A two-helix minibinder against an RNase III domain-containing protein

The target was an RNase III domain-containing protein from Methanoregulaceae, possibly a single domain of it.

Target sequence: MTISRMDDMSDWAGYRDRICYPAETFLLKFRVKDKERLISAIISNAFLNEDVPFEQLKNIPEQHSLATLGDFVLDYAIIANYPVTETVTPQKINDFREQYGNNTTLHRYARDCLHLQEYIIWGSDQRAQKTWNQESTCILADRFEMLIGAIYLEKGLNAVLEFLTTHQFFKKIDDL

Starting binder, 64 residues: MTVVEQVAAAFEKRANLLKAEIDQSAAENGGTLSPEALKRIVKKFFKKAEKSAREIMEEARRQQ

The predicted pose of the binder on its target:
Amino acid sequence: MTISRMDDMSDWAGYRDRICYPAETFLLKFRVKDKERLISAIISNAFLNEDVPFEQLKNIPEQHSLATLGDFVLDYAIIANYPVTETVTPQKINDFREQYGNNTTLHRYARDCLHLQEYIIWGSDQRAQKTWNQESTCILADRFEMLIGAIYLEKGLNAVLEFLTTHQFFKKIDDL
Amino acid sequence: MTVVEQVAAAFEKRANLLKAEIDQSAAENGGTLSPEALKRIVKKFFKKAEKSAREIMEEARRQQ
Repeated sequence: MTISRMDDMSDWAGYRDRICYPAETFLLKFRVKDKERLISAIISNAFLNEDVPFEQLKNIPEQHSLATLGDFVLDYAIIANYPVTETVTPQKINDFREQYGNNTTLHRYARDCLHLQEYIIWGSDQRAQKTWNQESTCILADRFEMLIGAIYLEKGLNAVLEFLTTHQFFKKIDDL
Repeated sequence: MTVVEQVAAAFEKRANLLKAEIDQSAAENGGTLSPEALKRIVKKFFKKAEKSAREIMEEARRQQ
């Protein structure tokens, strides 16, 4: 039983575009054109550990480093938005970073404000259990950080800052 | 190391330097920073991190 390479590439391109389309529509002007990088941000490891529909999914870029990059980028984007009206201590700066950048807060923001779970390709068990509703997992915090990392690599730091403004990151978190 | 790993490592290095510069600036000013000092420090380190990331990505492109 052999599948031709041409048939795989044709079917893969259509599949790739279909799984990316919801996230691309959400992102609009922050669209990540590198589809493999975007897929790395939105496809769960649980899904990749199942019987995947296409071999190309085995070559998706490593996700952990993308989340690590996004975490650092986001931390500095948060500090850059510190409301600097008077003198401040280093501890208050760190408290501000933790207020907005902790994993529980990021998970709630991603789920309740961005509805990021709607753009993730989940494994079968995750989808059945709606794992994104279990806040202790913080699974959407990692996905949000991966998305920030992907936006950064494609469009730079100013685009990340503008993304946070456009989606009212600070105001929405304050209202949670 | 992949390009993403290299950029992440560059950002980690800059994060440690940013923290150290914030701490040093406060120590030199009685334990606090002015709004102007903080804005300057943050802007400087984002600019440096961005330069490092661009250099890593440009070098990776040349090696294709």

The site on the target combined a largely nonpolar helical surface, including L69, F72, Y76, Y152 and L157, with a loop running through V84 and V88 toward P90. The binder laid two helices and their connecting loop across it. All structures and outcomes were computed, and none was measured in a laboratory. Each variant was made from the running best and compared with it, and its substitutions were kept only if it improved on that design.

E12D, in the binder's first helix, lowered predicted affinity. Both glutamate and the shorter aspartate lay against target F72, so the contacts did not explain the difference.

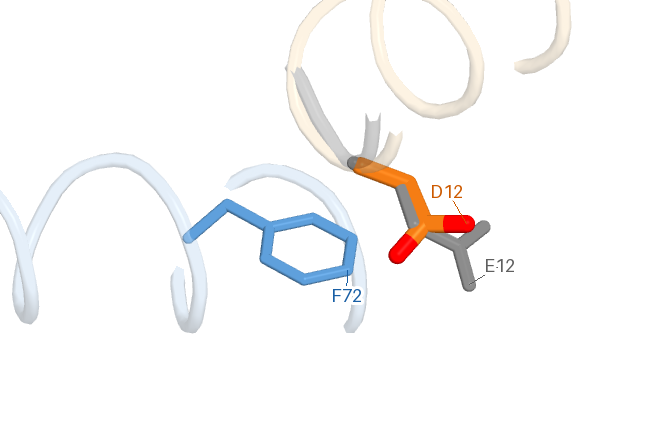
E12D beside target F72, with the old side chain gray, the new one orange and target residues blue. Each close-up shows one of several predicted models, with close polar atoms joined by dashes; the text goes by what most predictions agree on, which may be fewer bonds.

F11Y gave a poorer predicted binder. The ring kept its target neighbors L69, F72, V73 and Y152 and added a hydrogen bond to Y152. However, binder A15 and E50 lost their hydrogen bonds to target Y76 and L157, suggesting that accommodating the hydroxyl disturbed the surrounding fit.

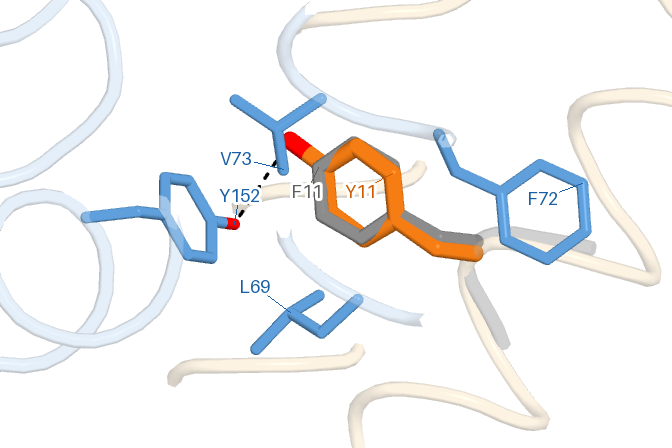
F11Y among target L69, F72, V73 and Y152.

With E50S, in the second helix, computed binding went down. Glutamate had rested against target Y152 and L157, hydrogen bonding to the tyrosine and to the leucine's backbone. Serine only grazed them, probably for lack of reach.

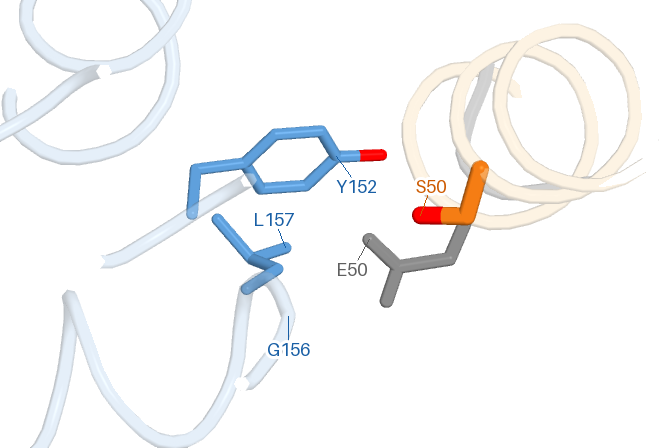
E50S with target Y152, G156 and L157.

E50R made predicted affinity far lower. Arginine replaced glutamate's interactions with no lasting target contact. Length alone was apparently insufficient, perhaps because arginine cannot accept hydrogen bonds as a carboxylate does.

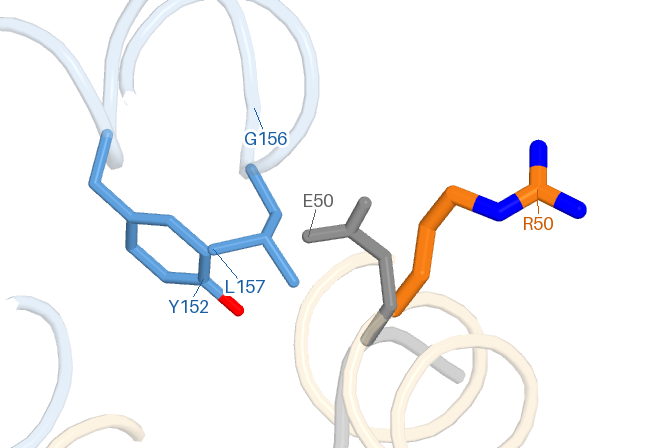
E50R with target Y152, G156 and L157.

I22N, in the first helix, produced a far poorer predicted binder. Isoleucine had leaned on target P90, whereas the asparagine variant could not be placed reliably on the target. A polar amide was plausibly a poor partner for the nonpolar proline ring.

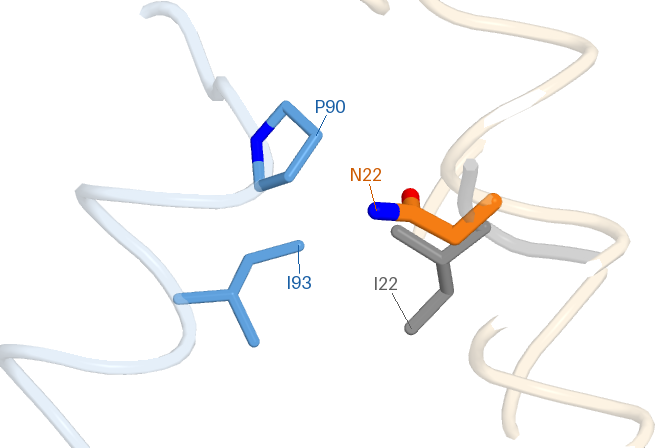
I22N near target P90 and I93.

Computed binding also fell sharply with I22Y. Tyrosine retained target P90, reached I93 and hydrogen bonded to N94. These added contacts did not account for the loss, although the ring may have been too bulky for the position.

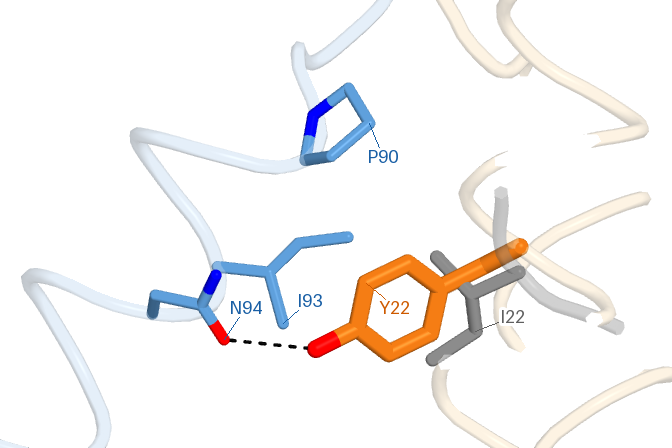
I22Y near target P90, I93 and N94.

A53S, in the second helix, raised predicted affinity and gave a new running best. Serine preserved alanine's contact with target Y152 and added a hydrogen bond to it, a likely source of the gain for little extra bulk. Target Y76 also exchanged partners, leaving binder A15 and L18 for V42.

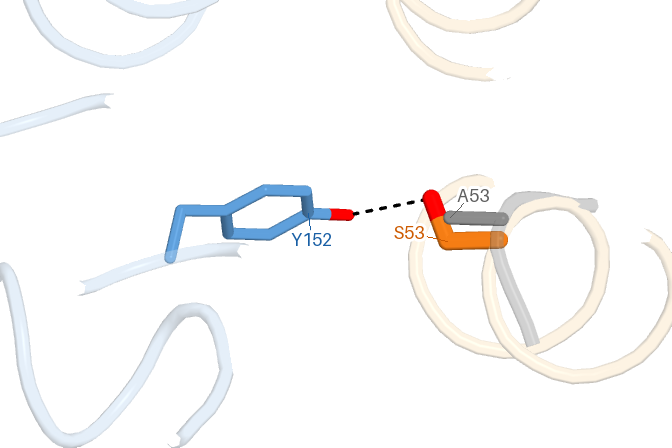
A53S beside target Y152.

Predicted affinity was lower with F45Y, in the same helix. Either ring lay against target Y76, but Y76 now returned to binder A15 and L18 and lost its hydrogen bond to the V42 backbone. That rearrangement may have been the cost of the hydroxyl.

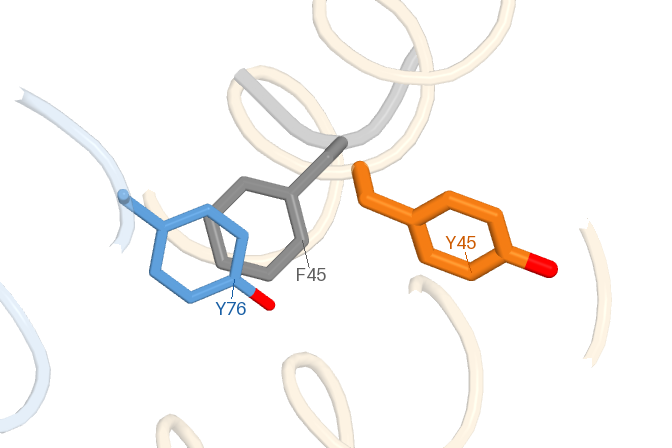
F45Y beside target Y76.

Together, V7W, F45N and F46L sent computed binding far down. Binder V7 had contacted target L69 and L153, both phenylalanines had met Y76, and F46 had also reached L157 and N158. No dependable arrangement of the complex emerged, and the loss could not be assigned to one substitution.

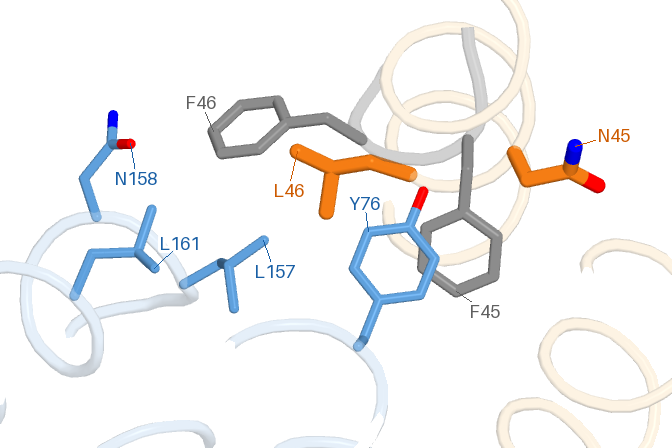
F46L and F45N with target Y76, L157, N158 and L161.

The variant carrying I22Y, L33S and L38V was a much poorer predicted binder. The original side chains had covered target V84, P90 and I93, and without them the binder's placement became uncertain. I22Y had been very costly alone, so the effects of the other two remained unresolved.

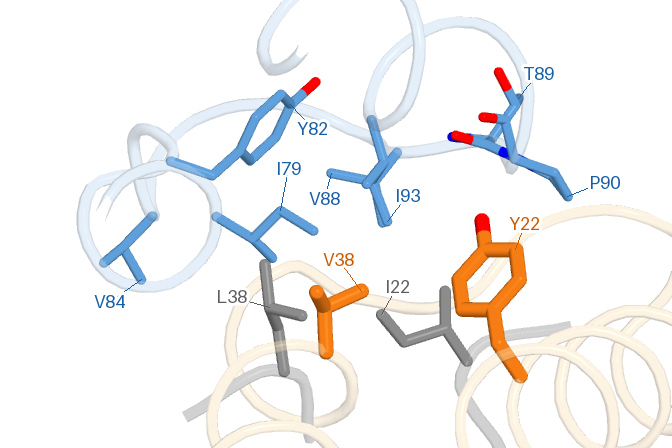
I22Y and L38V with target residues including V84, V88, P90 and I93.

V4Y, near the binder's amino terminus, lowered predicted affinity. Valine had sat against target S65, L66 and L153. Tyrosine gave up S65 and extended to target P61 and R37, hydrogen bonding to the latter, while binder V42 lost its bond to target Y76. The compact side chain seemed to fit better.

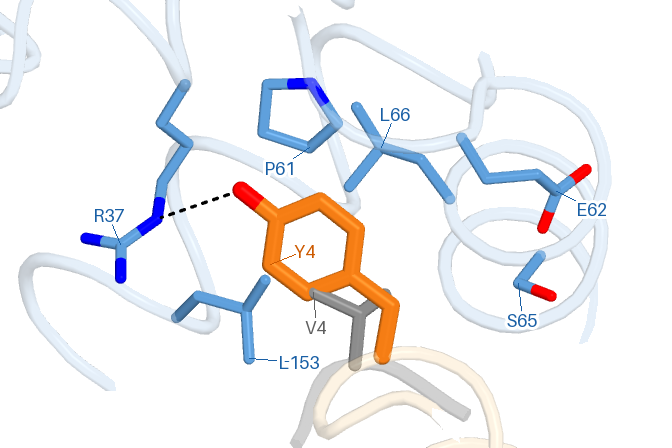
V4Y among target R37, P61, E62, S65, L66 and L153.

Computed binding went up with A15L, which joined A53S in the running best. Alanine had only brushed target F72, whereas leucine lay against F72, D75 and Y76, probably filling unused space beside the aromatic rings. Binder L18 also gained target I79, and binder K19 formed a salt bridge with D75.

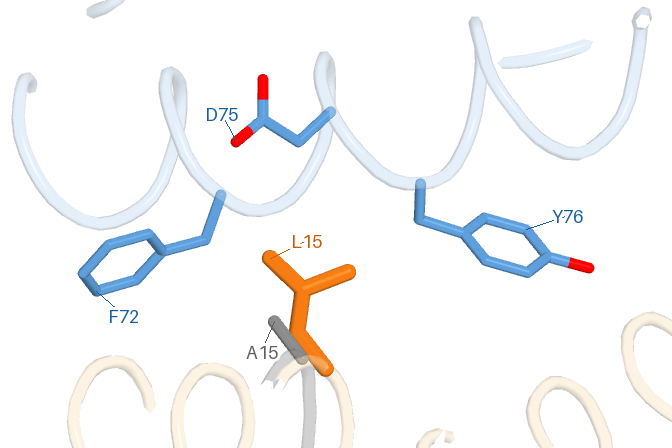
A15L with target F72, D75 and Y76.

F45Y, F46G and S52A together made a better predicted binder, and all were carried forward. Positions 45 and 46 largely withdrew from target Y76, and 46 from L157 too, while 52 had no stable target contact before or after. Binder F11 gained target L157 and binder I22 gained I93, although the K19 salt bridge disappeared. Removing a large ring may have let the helices settle differently, but no substitution could be credited alone, and F45Y by itself had been unfavorable in an earlier design.

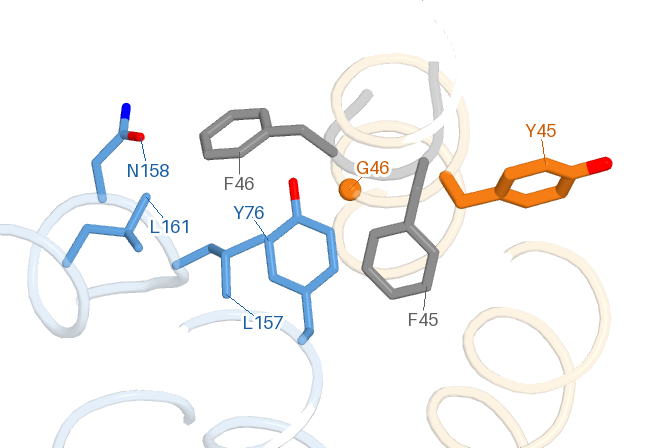
F46G and F45Y with target Y76, L157, N158 and L161.

L33H, in the binder's loop, left predicted affinity far lower. The backbone hydrogen bond with target V88 survived, but the side chain moved from V88 to P90. Binder I22 lost target I93, and F11 lost L69 and L157, suggesting that the more polar ring unsettled even distant parts of the interface.

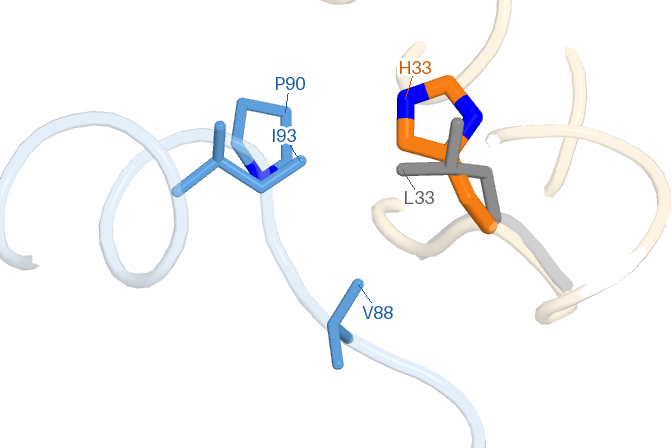
L33H near target V88, P90 and I93.

With F11M, V42A and G46E, computed binding went down. Methionine kept target L69, F72 and V73 but lost Y76, Y152 and L157. Alanine gave up valine's packing against Y76, while glutamate reached Y76 and L157. Reduced nonpolar coverage at 11 and 42 was a possible cause, though the effects were not separated.

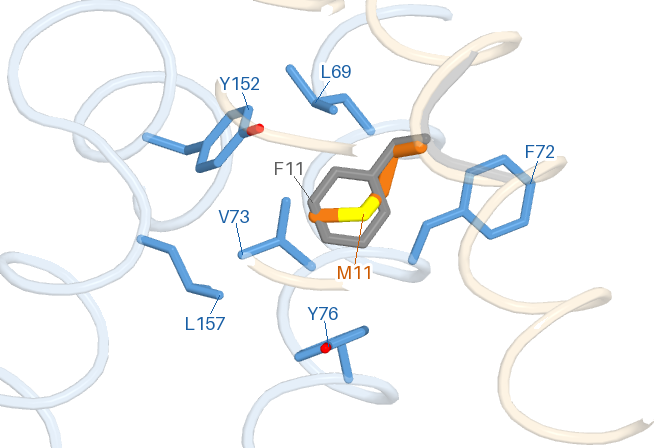
F11M among target L69, F72, V73, Y76, Y152 and L157.

E5S, F11W and P35L left predicted affinity about the same. Position 5 remained at the fringe of target S65. Tryptophan lost target F72 but hydrogen bonded to Y152, and leucine kept only V84 of proline's target partners V84, T85 and E86. Gains and losses may have cancelled.

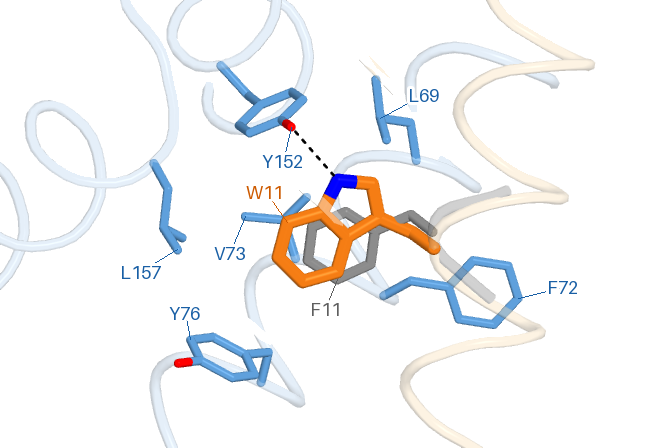
F11W among target L69, F72, V73, Y76, Y152 and L157.

P35H, at the start of the second helix, gave a comparable predicted binder. Histidine lay against target Y82, V84 and V88 and hydrogen bonded to the backbones of V84 and E86. Such bonds compete with water, which may explain why they offered no advantage over proline's packing.

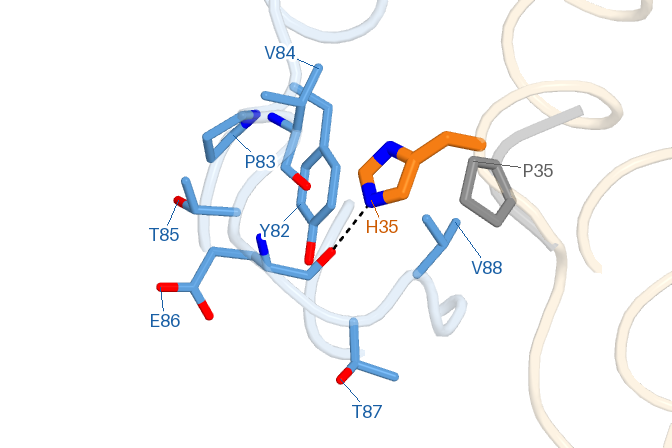
P35H beside the target loop from Y82 to V88.

Computed binding held roughly steady with E5Q, F11I and A49L. Glutamine stayed peripheral, and isoleucine retained target L69, F72 and Y152 while losing V73, Y76 and L157. Position 49 traded a backbone hydrogen bond to Y152 for contact with Y76, perhaps compensating for the missing ring.

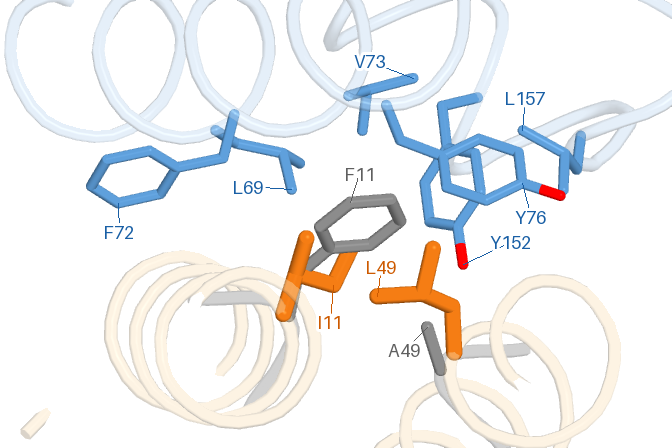
F11I and A49L among target L69, F72, V73, Y76, Y152 and L157.

Predicted affinity was essentially unchanged by D23I, in the first helix. Isoleucine settled against target P90, which aspartate had only skimmed, but binder L33 shifted from target V88 to P90, possibly offsetting any benefit.

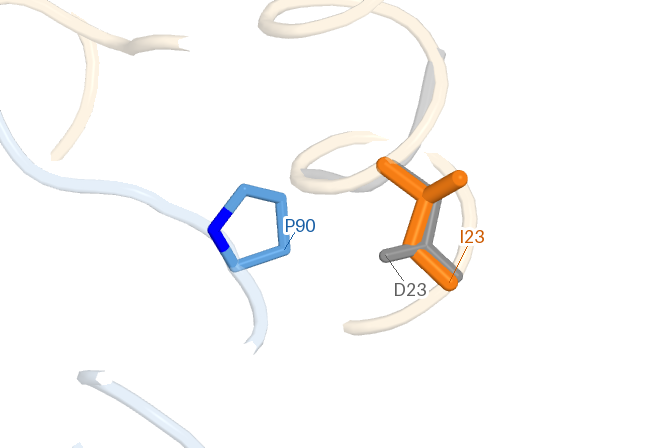
D23I beside target P90.

The best design overall carried A15L, F45Y, F46G, S52A and A53S. It was a far better predicted binder than the start, with a confidently modelled interface.

Final sequence: MTVVEQVAAAFEKRLNLLKAEIDQSAAENGGTLSPEALKRIVKKYGKKAEKASREIMEEARRQQ

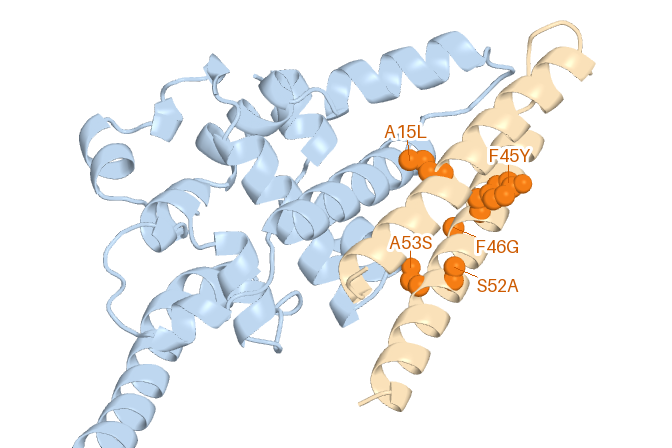
The final complex, with the target pale blue, the binder pale orange and side chains that differ from the start as orange spheres.

Against this target, the predictions favored a nonpolar face on the binder's first helix: compact valine at 4, phenylalanine at 11, leucine at 15 against target F72 and Y76, and isoleucine at 22 against P90 and I93. Tryptophan or isoleucine at 11 was tolerated alongside other substitutions. In the binder's loop, they favored leucine at 33 beside target V88. On the second helix, they favored glutamate at 50 and serine at 53, hydrogen bonding to the target's L157 backbone and to Y152 respectively, with binder Y45, G46 and A52 supported only as a set.

The predictions disfavored asparagine or tyrosine at 22, histidine at 33 and arginine at 50 most strongly, followed by tyrosine at 4 or 11 and shorter side chains at 12 or 50. New contacts at 23 and 35 brought no clear gain, so a side chain was best judged by its effect on the whole modelled interface.